Nanobody swaps against an acyl carrier protein

The target is an acyl carrier protein from Oscillospiraceae.

Target sequence: MNHTETLEKLEKIFHDYKDDLKPGELKPETTFEELDFDSLDVVDLMMACEDEFGVQIPEDAELKTVQDLLNLIEKTEA

Starting nanobody, numbered sequentially along the chain: QVQLVESGGGLVQAGGSLRLSCAASGSEVSMHFGGWYRQAPGKQRELVAAIFFAGFTVYADSVKGRFTLSRDNAKNTVYLQMNSLKPEDTAVYYCNVGPRGAYWGQGTQVTVSS

Backbone model:
């Protein structure tokens, strides 16, 4: 799965939590805080990513941005 | 197709304990269980506890220290041990394997009387 495909799937997942998310608006530097996601929303997002991409989120993950998710997903597929 | 069955709810007095079970069956044995949600009358559904593939757990602040989530992968079953129950814990409890609010179980009623 290439970088573009991963980001497209993430946009669909994130859109479930933010209806006004426009195509292409989700960027690697986007933070969960600026999307108004609380800590439980982030937990739901992480579970959705495990389900969608078959990745394992580590206990000590420091996931604050979309790039952090991309790194985790692409690293696991390496 | 995964089929989820919740059990273990009931009526309990404040300070008491209950253990909820969520059993999964079907062809997707490697599916992780996402978590437990609850919905109290007049409120939106909220995440109570989640467990990830790696086995670590996350809890809502309102239940930390009182609820313990565990998983038995051999049985595809997730348990929620609820201790020191309060009337505020009264809700229908649902297990779910995803963030979308998609509901694979019927829910189990937990009622905590004062």
């Amino acid at each position: 799965m290439n970088h573009t495909e991963t980001l497209e799937k993430l946009e669909k997942i994130f859109h479930d939590y933010k209806d006004d998310l426009k195509p292409g608006e989700l960027k690697p530097e986007t933070t969960f805080e600026e999307l108004d996601f609380d800590s439980l929303d982030v937990v739901d997002l992480m579970m959705a990513c495990e389900d969608e991409f078959g990745v394992q989120i580590p206990e000590d993950a420091e996931l604050k941005t979309v790039q952090d998710l991309l790194n985790l997903i692409e690293k696991t597929e390496a | 197709q995964v089929q989820l069955v919740e059990s273990g709810g009931g009526l309990v007095q404040a300070g008491g304990s209950l253990r909820l079970s969520c059993a999964a069956s079907g062809s997707e044995v490697s599916m992780h269980f996402g978590g437990w949600y609850r919905q109290a009358p007049g409120k939106q559904r909220e995440l109570v506890a989640a467990i990830f593939f790696a086995g670590f757990t996350v809890y809502a602040d309102s239940v930390k220290g009182r609820f313990t989530l565990s998983r038995d992968n051999a049985k595809n079953t997730v348990y929620l041990q609820m201790n020191s129950l309060k009337p505020e814990d009264t809700a229908v409890y649902y297990c779910n394997v995803g963030p979308r609010g998609a509901y694979w179980g019927q829910g189990t009623q937990v009622t905590v009387s004062s």

All structures and binding outcomes here come from computed models of the complex, not from measurement.

Q: Is the nanobody variant G34L+G35N predicted to bind worse than the starting design, our running best?

A: Yes, worse. In CDR1, G34 only grazes target M47 and G35 has no lasting contact. The variant cannot be placed reliably. Added side chains may crowd this stretch, though either swap could be responsible.

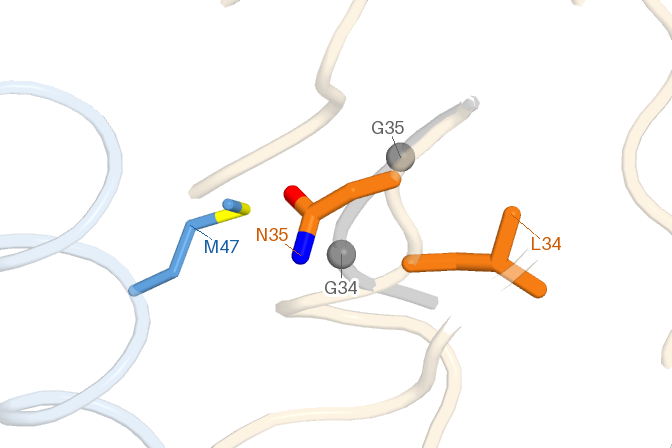
G34L+G35N laid onto the earlier pose by target M47, with old side chains gray, new ones orange and target residues blue. Each close-up shows one of several predicted models, with close polar atoms joined by dashes; the text goes by what most predictions agree on, which may be fewer bonds.

Q: Predict the effect of F56Y on complex formation.

A: It is predicted to be strongly disfavoured. F56, in CDR2, rests against target I57, P58 and E59, while the tyrosine variant finds no dependable pose. The added hydroxyl may be hard to accommodate there.

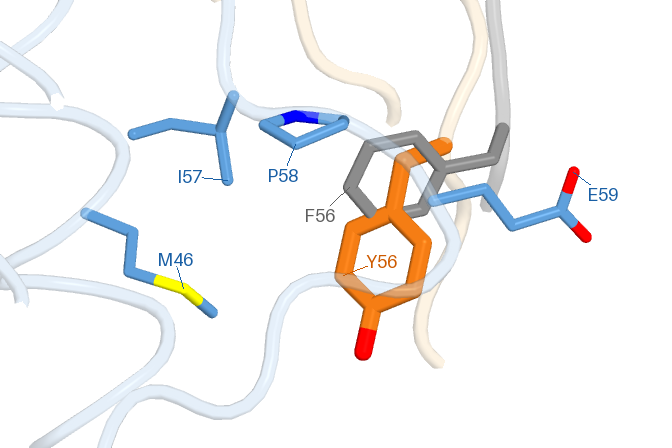
F56Y laid onto the earlier pose, with target M46, I57, P58 and E59.

Q: Is F52W+P99T expected to be a stronger or a weaker binder than the running best?

A: A weaker one. F52, in CDR2, lies against target V43, M46, M47, E50 and I57. P99, in CDR3, touches target A48 and makes a backbone hydrogen bond to Y17. This step disturbs both sites and leaves the pose uncertain, so neither swap can be singled out.

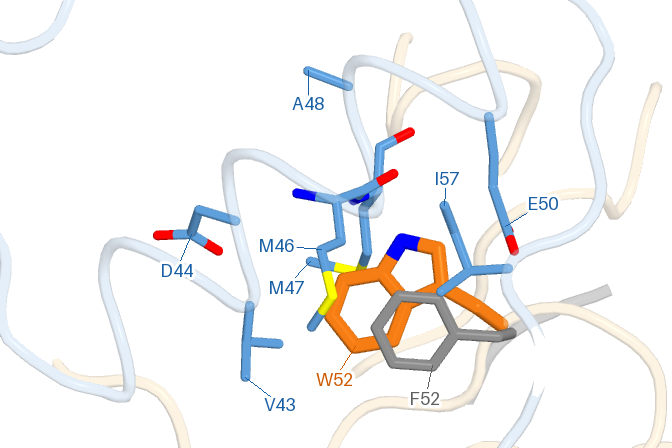
F52W laid onto the earlier pose, among target V43, M46, M47, E50 and I57.

Q: Does F52L improve the modelled fit at the interface?

A: No, predicted binding worsens greatly, and no convincing complex forms. Leucine is still hydrophobic, but it probably cannot cover target V43, M46 and M47 as the flat phenyl ring does.

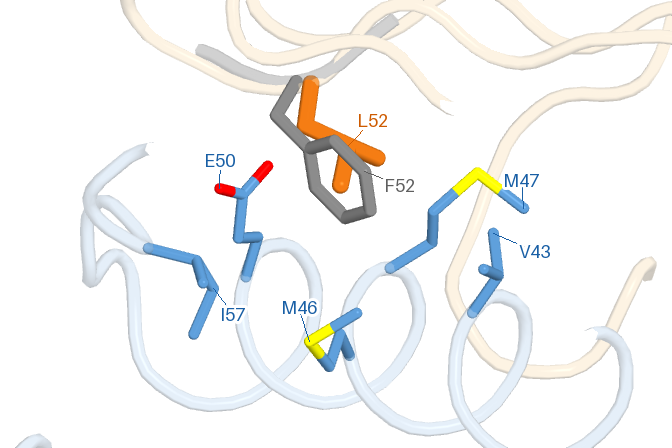
F52L laid onto the earlier pose, with target V43, M46, M47, E50 and I57.

Q: Is G35F predicted to bind worse than the running best?

A: Yes, far worse. G35 has no steady contact to lose, yet the variant has no reliable pose. A bulky ring here may obstruct the target's approach or displace neighbouring nanobody side chains.

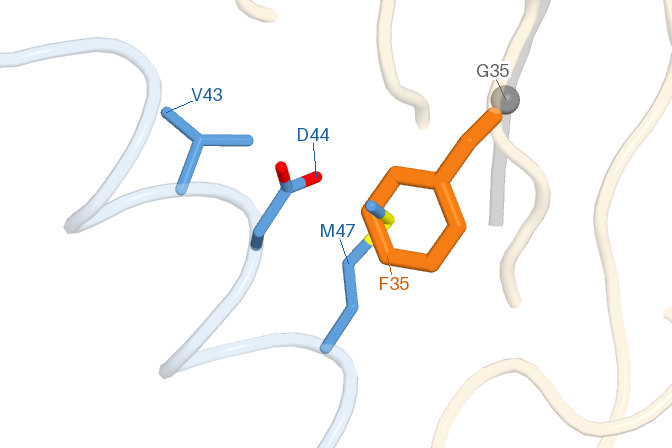
G35F laid onto the earlier pose, near target V43, D44 and M47.

Q: What should F56R+P99R do to complex formation?

A: It is predicted to be disfavoured. Arginines replace the residues beside target I57 to E59 and target Y17 and A48, and the model settles on no clear arrangement. Although the target is acidic, added positive charge is evidently not enough.

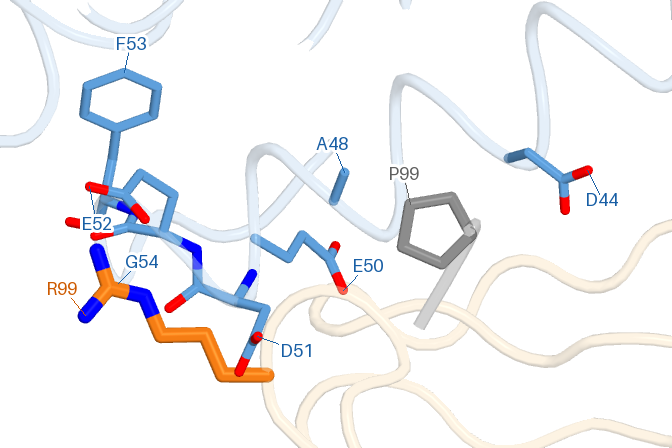
P99R laid onto the earlier pose, near target D44, A48, D51 and E52.

Q: Which better describes G34Q+P99A in the model, a stronger binder or a weaker one?

A: A weaker one. The nanobody gains bulk beside target M47 and loses the proline ring beside target A48. With no trustworthy pose, the cause stays open, though both variants that enlarge G34 fare worse.

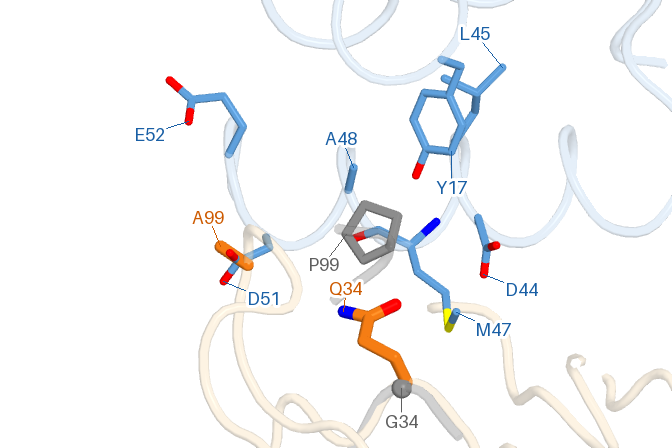
G34Q+P99A laid onto the earlier pose, with target Y17, M47 and A48.

Q: Does F53R improve predicted complementarity with the target?

A: Yes, predicted binding improves, and this becomes the running best. Nanobody F53, in CDR2, lies against target E50 and Q56, with a backbone hydrogen bond to E50. R53 only brushes Q56. The pose shifts: nanobody F33 meets target V43 and framework L47 meets target S39, while framework Y37 trades its hydrogen bond to target D44 for contact with L40. Arginine may suit the acidic surroundings, but its own contacts do not explain the gain.

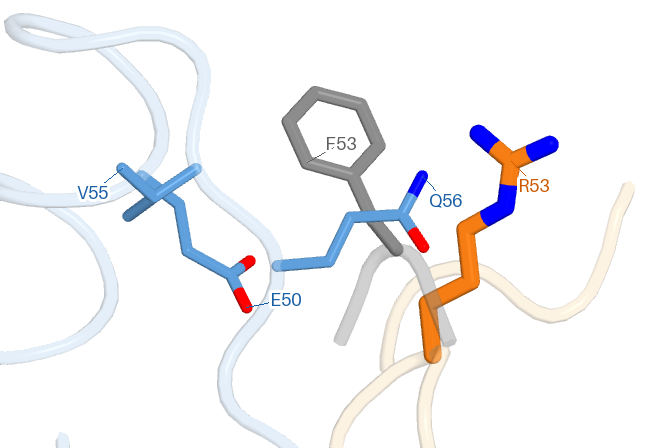
F53R beside target E50, V55 and Q56.

Q: Is A54R predicted to bind worse than the running best?

A: Yes, far worse. A54, in CDR2, touches target Q56 and shares a backbone hydrogen bond with target E59. The arginine variant cannot be docked with confidence. Such a close backbone approach probably favours a small side chain.

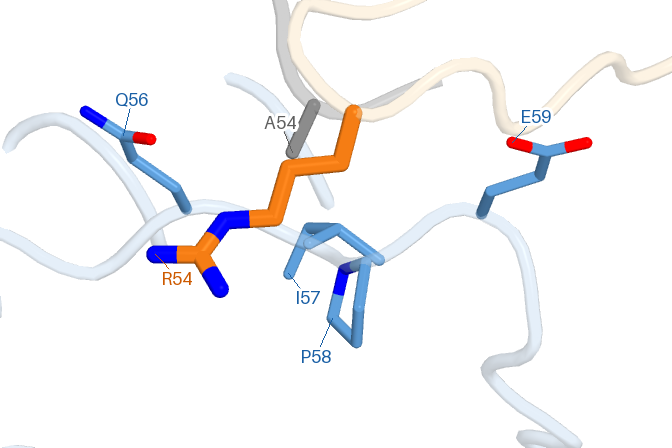
A54R laid onto the earlier pose, against target Q56, I57, P58 and E59.

Q: Predict the outcome of Y59F for complex formation.

A: It is predicted to be essentially unaffected, and the running best stays. This CDR2 position hydrogen-bonds to target S39 through its backbone both before and after, so the hydroxyl appears dispensable.

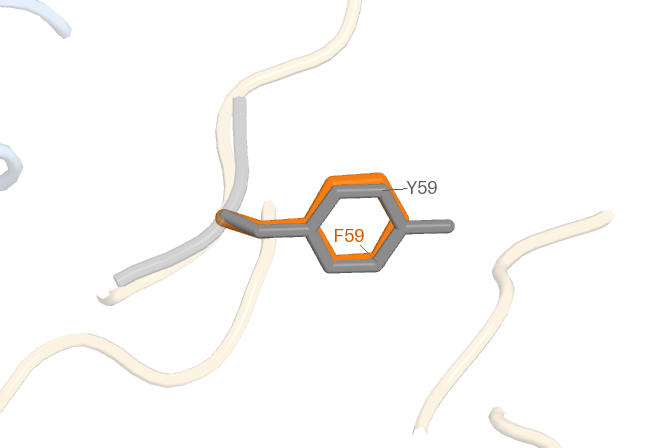
Y59F, with no target residue close enough to be drawn.

Q: Is F56N+Y59H expected to be stronger or weaker than the running best?

A: Much weaker, with no credible pose. F56 now lies against target I57 and A61, and Y59 bonds to target S39. Polar asparagine may suit that nonpolar contact poorly, but the histidine could also contribute.

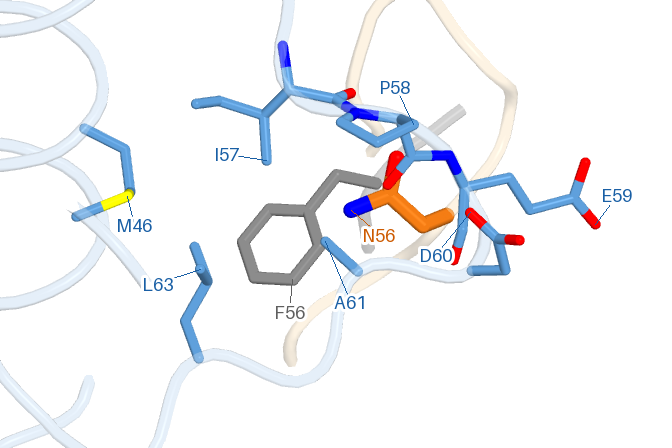
F56N laid onto the earlier pose, near target I57, P58, E59 and A61.

Q: Does F33P+G101W improve the modelled interface?

A: Yes, predicted binding improves, and both swaps enter the running best. In CDR1, F33 touches target V43 and M47, whereas P33 sits against M47, E50 and D51. In CDR3, G101 hardly reaches target M47, whereas W101 covers Y17, D44 and A48. The pose shifts, letting nanobody H32 hydrogen-bond to target D51 and restoring the bond from Y37 to target D44. Proline may steady its loop while tryptophan buries new helical surface, but this step cannot divide the credit.

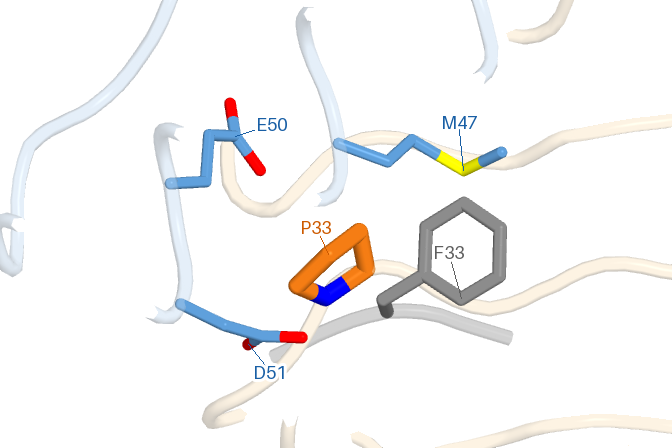
F33P with the old binder laid onto the new pose, beside target M47, E50 and D51.

Q: Is R53Y+W101M predicted to bind worse than the running best?

A: Yes, far worse. In the current pose, R53 lies along target E50 and Q56 and hydrogen-bonds to the backbone of target G54 and V55. Tyrosine loses those loop bonds, though the backbone bond to E50 survives. M101 gives up target Y17, D44 and A48 and merely skims D51. Both losses plausibly matter, and a new salt bridge from nanobody R100 to target D16 does not compensate.

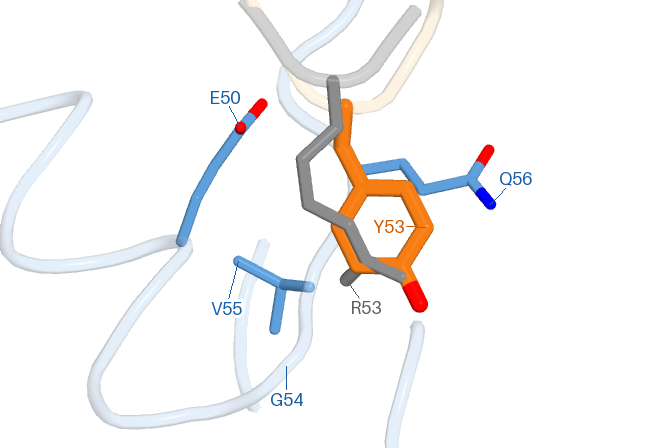
R53Y with target E50, G54, V55 and Q56.

Q: What is the expected effect of P33Q+F56P on complex formation?

A: It is predicted to be strongly disfavoured, and the pose is unresolved. The swaps remove the proline against target M47, E50 and D51 and the phenyl ring against target P58 and E59. Either could reshape its loop.

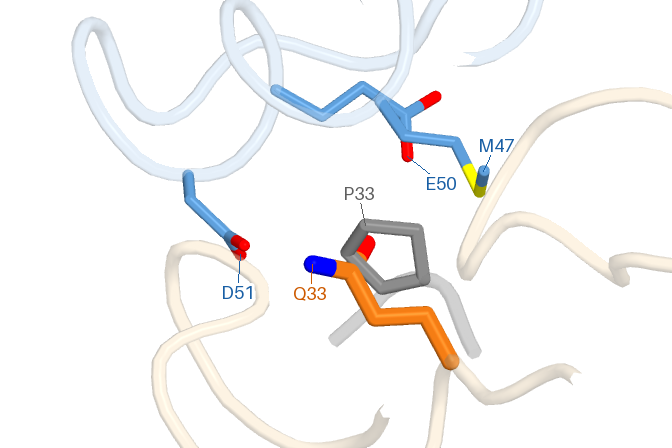
P33Q laid onto the earlier pose, by target M47, E50 and D51.

Q: Does P33L make a stronger or a weaker predicted binder?

A: A much weaker one. L33 keeps none of proline's contacts with target M47, E50 and D51. Nanobody H32 also loses its bond to target D51, and L47 leaves target M47. Proline's compact, rigid ring seems to matter more than hydrophobicity alone.

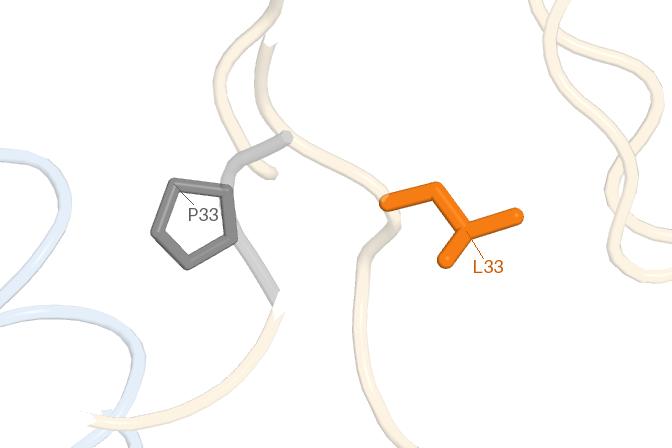
P33L with the old binder laid onto the new pose and no target residue close enough to be drawn.

Q: Does I51E improve complementarity in the model?

A: No, predicted binding worsens. I51, in CDR2, scarcely touches target M47, and glutamate makes no steady contact. However, nanobody P33 pulls away from target M47 and E50. The isoleucine may support the binding loops, and negative charge probably suits this acidic target poorly.

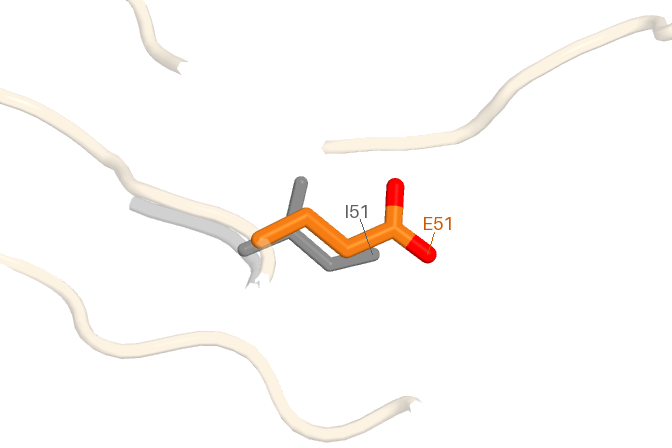
I51E, with no target residue close enough to be drawn.

Q: Is F56G+P99R predicted to bind worse than the running best?

A: No, it is better, and both swaps are carried forward. G56 gives up the ring's packing on target P58 and E59, keeping only a glancing contact with E59. Meanwhile, nanobody F52 and V58 gain contact with target E59, and W101 reaches target I13. P99 only grazes target D51 by now, and R99 has no stable partner. Glycine may make room for its neighbours and arginine may add distant attraction, but neither is tested alone. P99R also appeared in a losing pair, so context may matter.

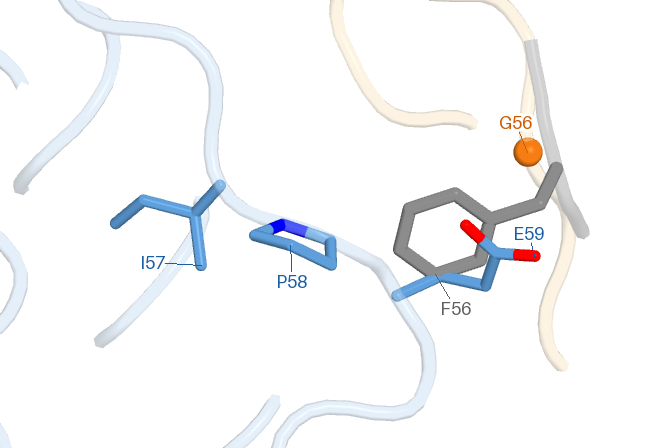
F56G beside target I57, P58 and E59.

Q: Predict how A54R+A102R affects complex formation.

A: It is predicted to be strongly disfavoured. A54 lightly touches target Q56, and A102, in CDR3, has no regular contact. The variant lacks a dependable pose. The earlier result for A54R alone makes it the likelier cause, although A102R is not cleared.

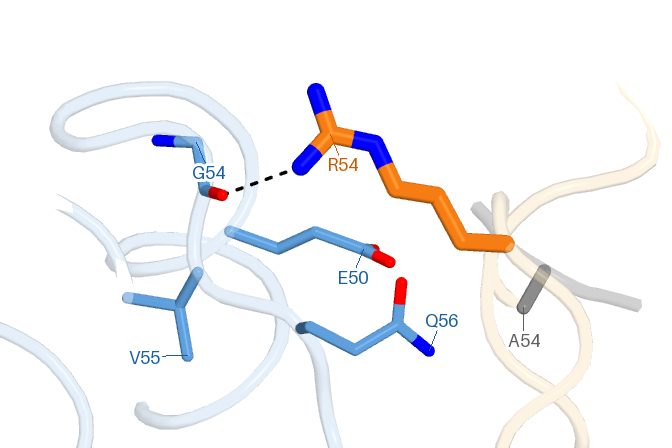
A54R near target E50, G54, V55 and Q56.

Q: Is E28I+A54R expected to be a stronger or a weaker binder than the running best?

A: A much weaker one. Position 28, in CDR1, has no steady contact either way. R54 hydrogen-bonds to target E50 and G54 and lies against Q56, but the pose shifts. Nanobody H32 loses its bond to target D51, and P33 leaves target E50 and D51. The new bonds seem to come at the cost of CDR1's hold.

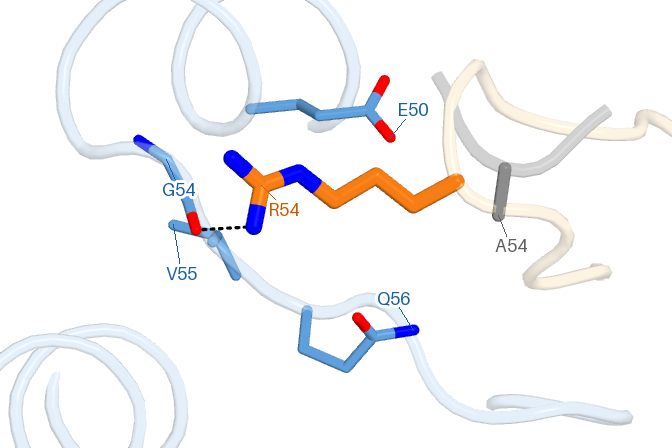
A54R with target E50, G54, V55 and Q56.

The best design overall carries F33P+F53R+F56G+P99R+G101W. It is predicted to bind far better than the start, with moderate confidence in the modelled interface.

Final sequence: QVQLVESGGGLVQAGGSLRLSCAASGSEVSMHPGGWYRQAPGKQRELVAAIFRAGGTVYADSVKGRFTLSRDNAKNTVYLQMNSLKPEDTAVYYCNVGRRWAYWGQGTQVTVSS

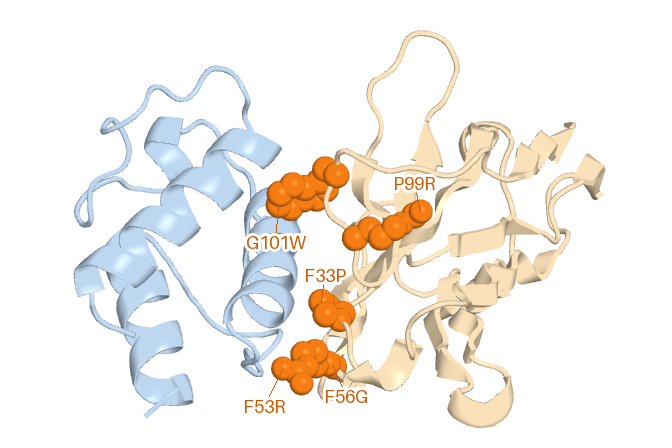
The final complex, with the target pale blue, the binder pale orange and side chains that differ from the start as orange spheres.

The predictions favour a binder that covers the target's helical surface from L40 to D51. Nanobody F52 supplies a phenyl ring over target V43, M46 and M47, flanked by L47, A50 and V58. A compact proline at 33 fits against target M47, E50 and D51, and a broad tryptophan at 101 spans target I13, Y17, L45 and A48. Polar contacts complete the interface: nanobody H32 to target D51, Y37 to target D44, R100 to target E52, and R53 to the backbone of target G54 and V55.

The models also favour keeping nanobody positions 35 and 54 small, and probably 34. At 56, glycine paired with R99 is the only replacement in an improved design. They argue against leucine at 33 or 52, glutamate at 51, and adding arginine simply because the target is acidic.